Student: The target is the siderophore-iron reductase FhuF from Ancylobacter: MIEPLAPLFPGALEEFGDALIVYDGRAALEPLDALLRSDRLAAELARFGERYEQPEPRAVASQWSKLYFSRLLVPATAAAIAADWHLPLAPRGMRVALDAQGGVATFALPHAGTASAPGDTEERFGFLVTEHLPPVIDSLARASGLTRRVIWSNAGNLFERVIGHCAQLLGEAHPGVQQGRELLARRRFANGAANPLAEPVRYLADGTRQRRVCCLRYLIPTLPYCGTCPLDRDPMVRNDS

The starting design is a 75-residue minibinder: MDEIDIEQFAKKFVKIIKEYGGLSEEVEKRIYDLVREFLKKNPNLSKKQAVLLFIIFLDYIEFSNDDGDDFILKR

The two are predicted to dock like this:
Amino acid sequence: MIEPLAPLFPGALEEFGDALIVYDGRAALEPLDALLRSDRLAAELARFGERYEQPEPRAVASQWSKLYFSRLLVPATAAAIAADWHLPLAPRGMRVALDAQGGVATFALPHAGTASAPGDTEERFGFLVTEHLPPVIDSLARASGLTRRVIWSNAGNLFERVIGHCAQLLGEAHPGVQQGRELLARRRFANGAANPLAEPVRYLADGTRQRRVCCLRYLIPTLPYCGTCPLDRDPMVRNDS
Amino acid sequence: MDEIDIEQFAKKFVKIIKEYGGLSEEVEKRIYDLVREFLKKNPNLSKKQAVLLFIIFLDYIEFSNDDGDDFILKR
Repeated sequence: MIEPLAPLFPGALEEFGDALIVYDGRAALEPLDALLRSDRLAAELARFGERYEQPEPRAVASQWSKLYFSRLLVPATAAAIAADWHLPLAPRGMRVALDAQGGVATFALPHAGTASAPGDTEERFGFLVTEHLPPVIDSLARASGLTRRVIWSNAGNLFERVIGHCAQLLGEAHPGVQQGRELLARRRFANGAANPLAEPVRYLADGTRQRRVCCLRYLIPTLPYCGTCPLDRDPMVRNDS
Repeated sequence: MDEIDIEQFAKKFVKIIKEYGGLSEEVEKRIYDLVREFLKKNPNLSKKQAVLLFIIFLDYIEFSNDDGDDFILKR
């Protein structure tokens, strides 16, 4: 459905729930803004948490956000880098379907997006990092009590990982890869606002990739620390206090 | 220009997945062969489209490992 992604989603990836489509009129696809209302989102987070034995609310919201970003942020970042493509991700124009357990299954867009010839880093990623992420992260924080810092760190972790995979598949010299790394290194945007995606991970002396901010999933007792958790440190790394 | 070197791409993809650890040589060969077969059956797929697809597959693998969900990925 989305032009550069069209051969990848319909049919071939059907078991992934057609994560990105152009809106087709289905009644089950509700406005994203309706989901993001605090009472509605809190209810869906509670439903999502039923998969866990002791569903600590902040950890549940953190896990929910990882699924959200996996279904949207990952393909959007890859499209921006690998396809020079901008998706229409303003929340007002989007619709969403949830699965039976309250997790995000499908995003529907008002159109397939547009080719992009970005002049700089902020132009390449702004459709995602400026137009989409702030209002969604604000809504999730309000509905759950999970801090914006943790949610932005979840997003930044995945964003940095996609950039790394693009570098491995396309080459480090690829312009989109370079601009992605520049965005992560930039402490402030051009307008002076703090960049909440700045430096989301570090690489230890042995090459281990580690998040700077814990995702808090360990607050659910049946879950281990995530694979990049800063709280699960070896002796080669100084602990955050 | 954007033509895919199927052997090189499949090798790169397997190398990335090996970094997650825990793959036997048999599983690595199956993944390599499946990537090759998929690309041969889809010769009109541009390099850009192949990268997009495999980035999404890599994320689903990582998400499944991290949360314990077992997704079976198709090509």

Where does it sit?

Tutor: Binder helix 3 lies along a hydrophobic patch including target Leu5, Ala78, Ala82 and Leu169, with its acidic end near target Arg161 and Arg217. Helix 1 meets target His165, Gln168 and Leu169. All structures and outcomes here are computed, not measured.

Student: Is lysine 48 to proline predicted to improve on the start?

Tutor: Yes, it is a predicted improvement. Pro48 keeps the lysine's contact with target Ala82 and adds Ala83, although binder Asp59 loses its salt bridge to target Arg161. Proline often suits a helix's first turn, which may help here. This becomes the parent, the best design so far, on which new swaps are made.

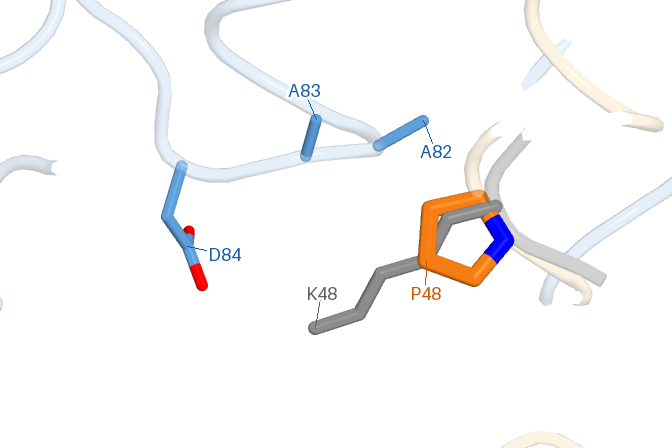
Lysine 48 to proline beside target Ala82 and Ala83, with the old side chain gray, the new one orange and target residues blue. These views use one predicted model apiece and draw its polar contacts as dashes; the text goes by what most predictions agree on, which may be fewer bonds.

Student: Do glutamate 19 to aspartate, tyrosine 20 to glutamate, lysine 47 to tyrosine and phenylalanine 71 to leucine damage binding?

Tutor: They don't; predicted binding improves, and all four carry forward. Where Tyr20 only grazes the target, Glu20 pairs with its Arg161 and hydrogen-bonds to its His165. Tyr47 adds a hydrogen bond to the backbone of target Leu169. These gains may outweigh fading contacts at binder positions 19 and 71, but the pose shifts and no swap is isolated.

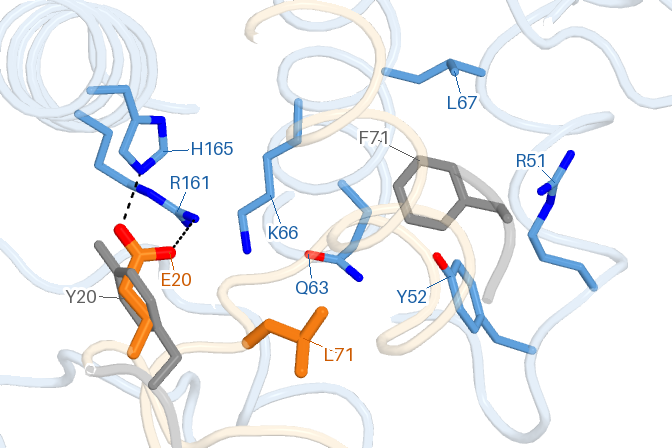
Tyrosine 20 to glutamate and phenylalanine 71 to leucine, with target Leu67, Arg161 and His165.

Student: What follows from phenylalanine 9 to methionine, glutamate 20 to leucine, leucine 53 to histidine and glutamate 62 to aspartate?

Tutor: Predicted binding becomes weaker. Met9 lets go of target Leu169, Leu20 cannot form the glutamate's polar bonds, and His53 loses the leucine's packing against target Leu8 and Leu13. Any of these could contribute.

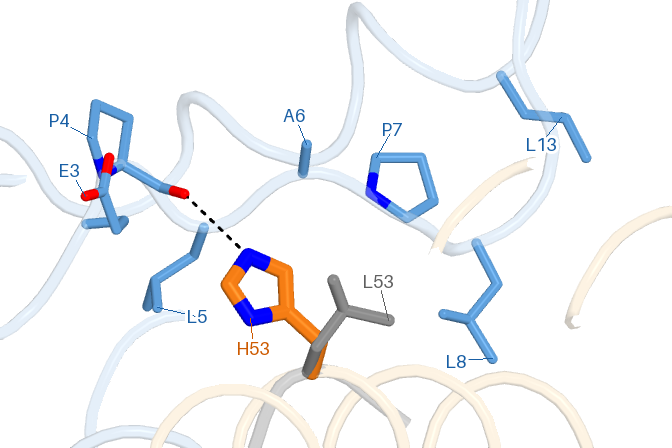
Leucine 53 to histidine near target Leu5, Leu8 and Leu13.

Student: Do leucine 52 to isoleucine, glutamate 62 to valine and phenylalanine 63 to glutamate weaken or strengthen the grip?

Tutor: They strengthen the modelled grip, making this variant the parent. Ile52 keeps the same neighbours, target Leu5, Ala78 and Ala79. As the binder resettles, Glu63 takes over the salt bridge to target Arg161, and Val62 rests against that arginine. Offering it both charge and packing may be the advantage.

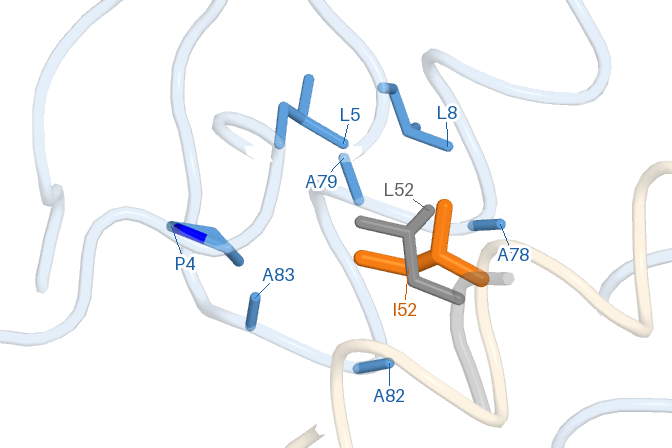
Leucine 52 to isoleucine among target Leu5, Ala78 and Ala79.

Student: Does the leucine 71 to phenylalanine variant bind more tightly than the parent?

Tutor: No, predicted binding is essentially unchanged, so Leu71 stays. The ring reaches target Phe48 and Gln63 where leucine has no lasting contact, but this extra packing brings no evident benefit.

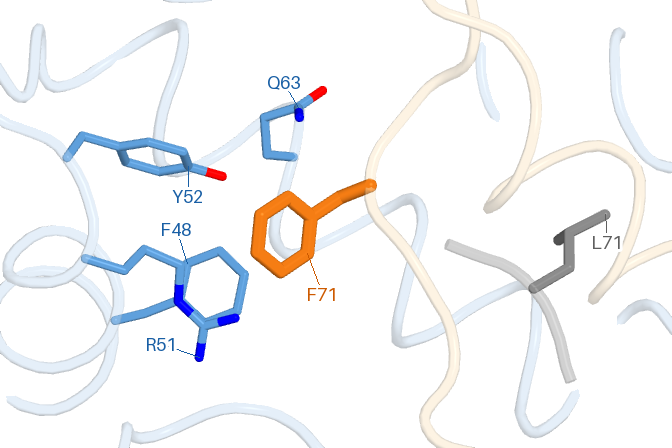
Leucine 71 to phenylalanine near target Phe48 and Gln63, with the old binder laid onto the new pose.

Student: Are glutamate 20 to valine, leucine 58 to isoleucine, aspartate 59 to glutamate and glutamate 63 to glutamine an improvement?

Tutor: No, a predicted step backward. Val20 loses the hydrogen bond to target His165, and Gln63 trades the salt bridge with target Arg161 for a hydrogen bond to target Ser70. Glu59 keeps its bridge and packs more widely, apparently without compensating.

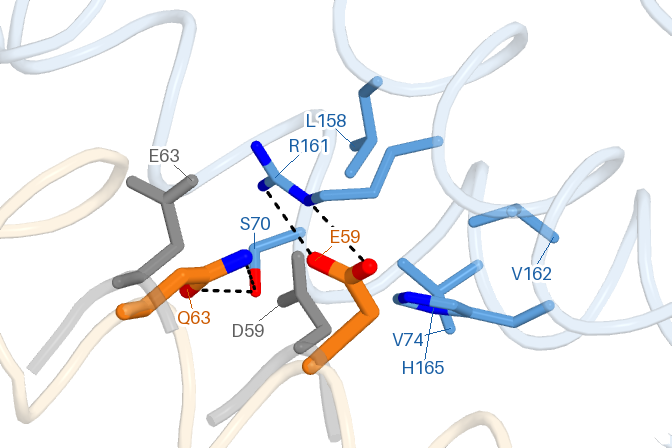
Aspartate 59 to glutamate and glutamate 63 to glutamine, with target Ser70, Val74 and Arg161.

Student: Does glutamate 63 to arginine damage binding?

Tutor: It doesn't; predicted binding is stable, and the parent stays. Arg63 hydrogen-bonds to target Ser70, while binder positions 59 and 63 both lose their bridges to target Arg161. Those bridges therefore seem dispensable here.

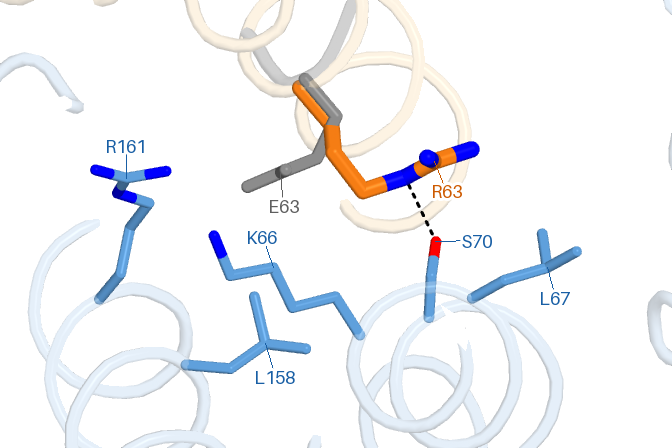
Glutamate 63 to arginine near target Ser70 and Arg161.

Student: What consequence does aspartate 67 to glutamate have?

Tutor: Essentially none for predicted binding. Either acid pairs with target Arg217, so the extra length appears unimportant.

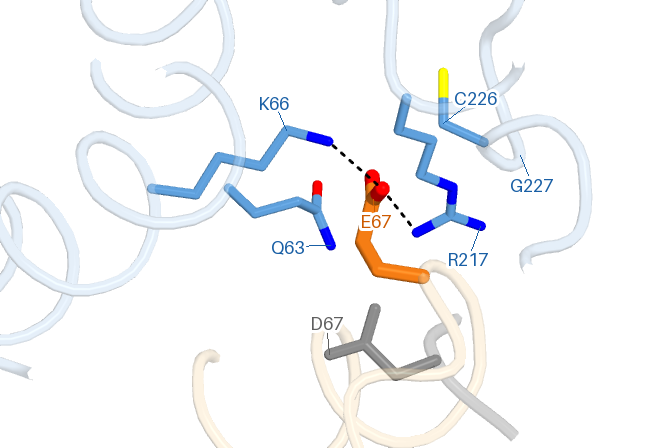
Aspartate 67 to glutamate beside target Arg217.

Student: Do glutamine 49 to alanine, valine 51 to alanine, isoleucine 52 to valine and isoleucine 55 to proline loosen or tighten the grip?

Tutor: They loosen the predicted grip. Ile55 touches target Ala78, Val162, His165, Cys166 and Leu169; Pro55 retains only the histidine, and the binder shifts. A mid-helix proline also disrupts backbone hydrogen bonding, a plausible cause, though three other side chains shrink too.

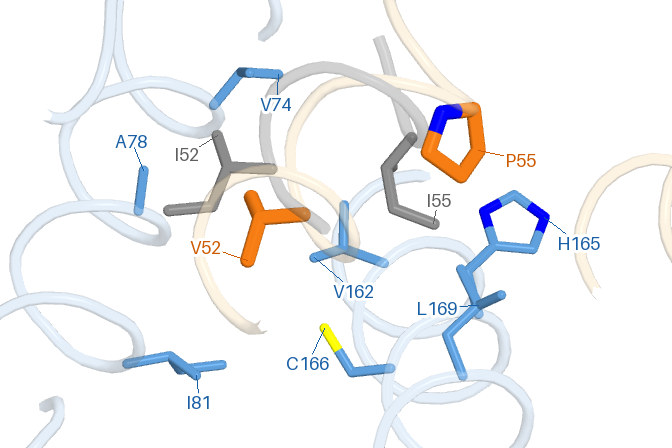
Isoleucine 52 to valine and isoleucine 55 to proline near target Ala78 and His165, with the old binder laid onto the new pose.

Student: Do isoleucine 55 to valine, leucine 58 to glycine and aspartate 59 to glutamine give tighter binding?

Tutor: No, computed binding is about the same. Val55 still meets target Ala78, Val162 and His165, while Gly58 leaves that histidine and Gln59 loses the bridge to target Arg161. Binder Glu20 picks up that arginine, perhaps offsetting the losses.

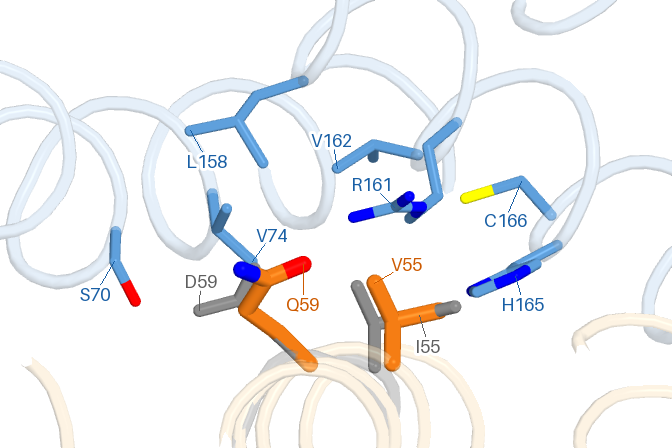
Isoleucine 55 to valine and aspartate 59 to glutamine, with target Arg161, Val162 and His165.

Student: Do lysine 12 to arginine, isoleucine 56 to glutamate and asparagine 65 to glycine improve on the parent?

Tutor: No, the prediction worsens. Glu56 still touches target Pro75, while Arg12 and Gly65 only brush the target. A charge on a nonpolar surface could be costly, as could glycine in a helix, but this variant cannot separate them.

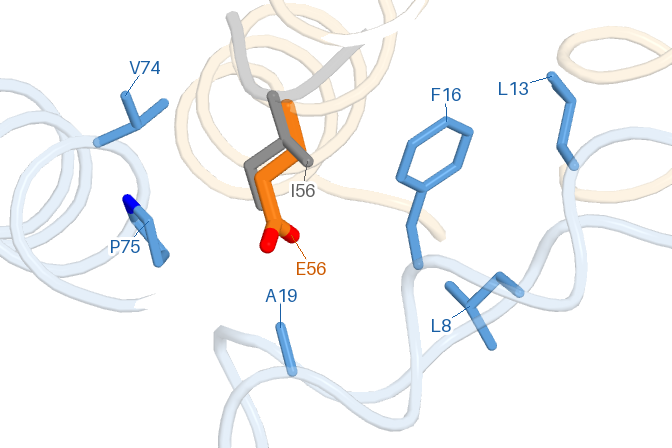
Isoleucine 56 to glutamate near target Phe16, Val74 and Pro75.

Student: Does serine 46 to tyrosine harm binding?

Tutor: It doesn't; modelled binding holds steady. Neither side chain at this loop position settles against the target.

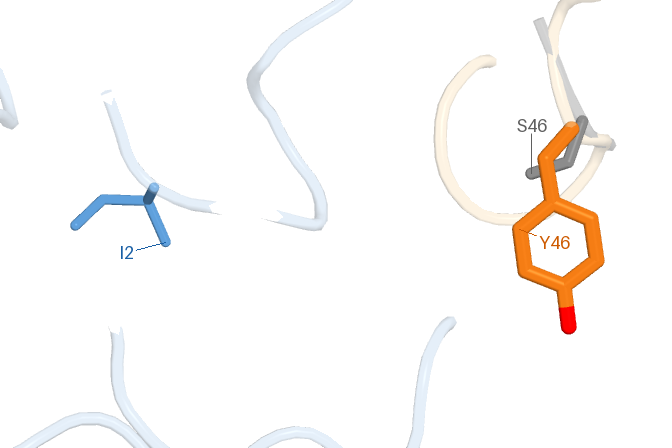
Serine 46 to tyrosine, with target Ile2.

Student: What comes of leucine 45 to isoleucine, isoleucine 56 to glutamate and serine 64 to lysine?

Tutor: Predicted binding hardly changes. Position 45 moves from target Pro7 to Leu8, Glu56 stays on target Pro75, and Lys64 has no stable target partner. So Glu56 is tolerable in this company, possibly helped by new packing around target Leu13.

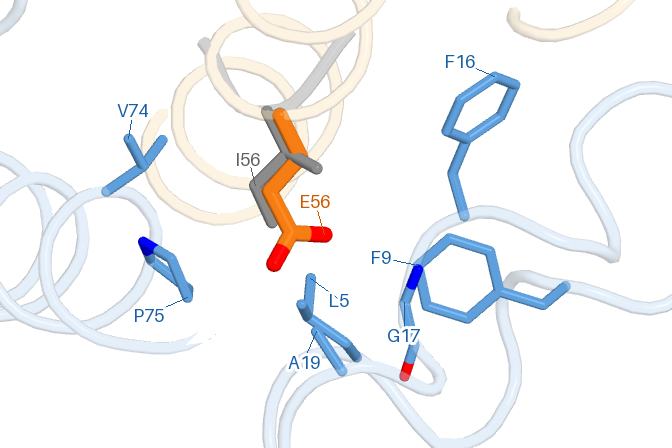
Isoleucine 56 to glutamate near target Leu5, Phe16 and Pro75.

Student: Does valine 51 to phenylalanine weaken or strengthen the grip?

Tutor: It greatly weakens the predicted grip. Phe51 keeps target Ala82, Leu169 and Leu170 and adds Cys166, but binder Asp19, Tyr47 and Pro48 each lose a contact. The ring is probably too bulky and pushes its neighbours away.

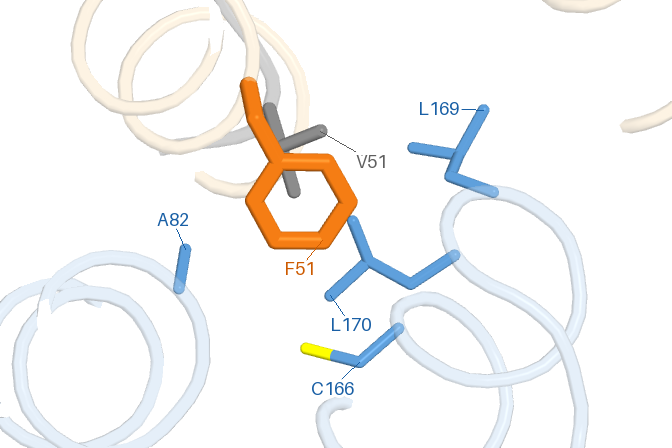
Valine 51 to phenylalanine among target Ala82, Cys166, Leu169 and Leu170.

Student: Is binding tighter with glutamate 20 to threonine, serine 46 to tryptophan, isoleucine 56 to valine and phenylalanine 57 to isoleucine?

Tutor: No; predicted binding is far weaker. Thr20 loses target His165 and binder Asp19 loses its hydrogen bond to target Gln168, which may unsettle helix 1. Yet Val56 keeps target Pro75, and Trp46 and Ile57 gain packing, so the contacts don't explain so large a drop.

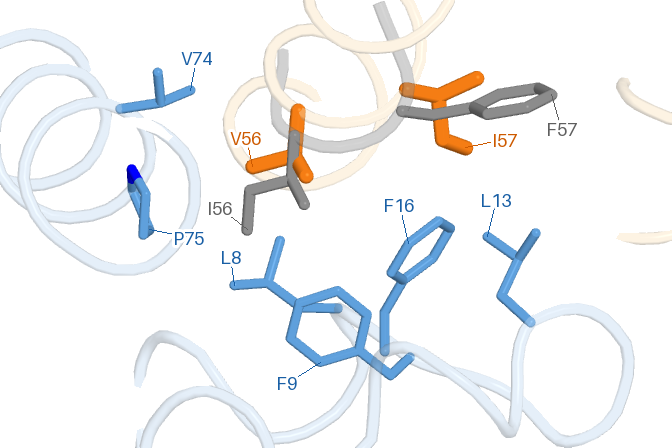
Isoleucine 56 to valine and phenylalanine 57 to isoleucine, with target Leu13, Phe16 and Pro75.

Student: Are isoleucine 16 to tryptophan, glutamine 49 to valine and isoleucine 55 to phenylalanine an improvement?

Tutor: No, a large predicted step backward, with no reliable placement of the binder from which to read contacts. In the parent, Ile16 and Ile55 both lie against target His165 and Leu169, so larger rings may not fit.

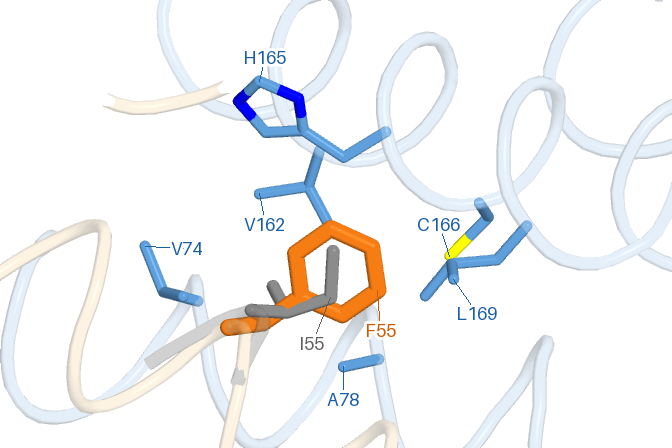
Isoleucine 55 to phenylalanine, with target Ala78, Val162, His165 and Leu169.

Student: Which design is best overall?

Tutor: The parent carrying Asp19, Glu20, Tyr47, Pro48, Ile52, Val62, Glu63 and Leu71. Its interface is confidently modelled, and it is predicted to bind far better than the start: MDEIDIEQFAKKFVKIIKDEGGLSEEVEKRIYDLVREFLKKNPNLSYPQAVILFIIFLDYIVESNDDGDDLILKR

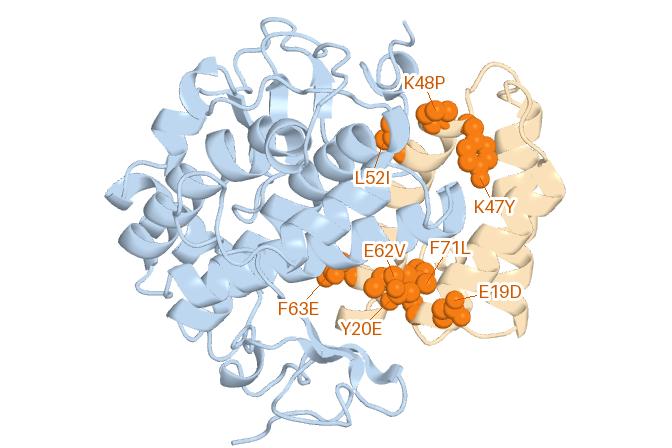
The final complex, with the target pale blue, the binder pale orange and side chains that differ from the start as orange spheres.

Student: What does this target want from a binder?

Tutor: The predictions favor compact hydrophobic side chains at binder positions 51, 52 and 55, against the patch around target Ala78, Ala82 and Leu169, with binder Ile16 alongside. Proline at 48 is the only gain shown by a lone swap.

Around that core, they favor binder Tyr47 on target Leu169, Glu20 by target His165 and Val62 on target Arg161, though each arrives with other swaps. Every variant replacing Glu20 fares worse, again never in isolation. Binder acids at 66 and 67 face target Arg217, while individual bridges to target Arg161 appear negotiable.

Above all, the predictions argue against an aromatic ring at binder position 51 and, on evidence from combined swaps, against large rings at 16 and 55 or proline in the middle of helix 3.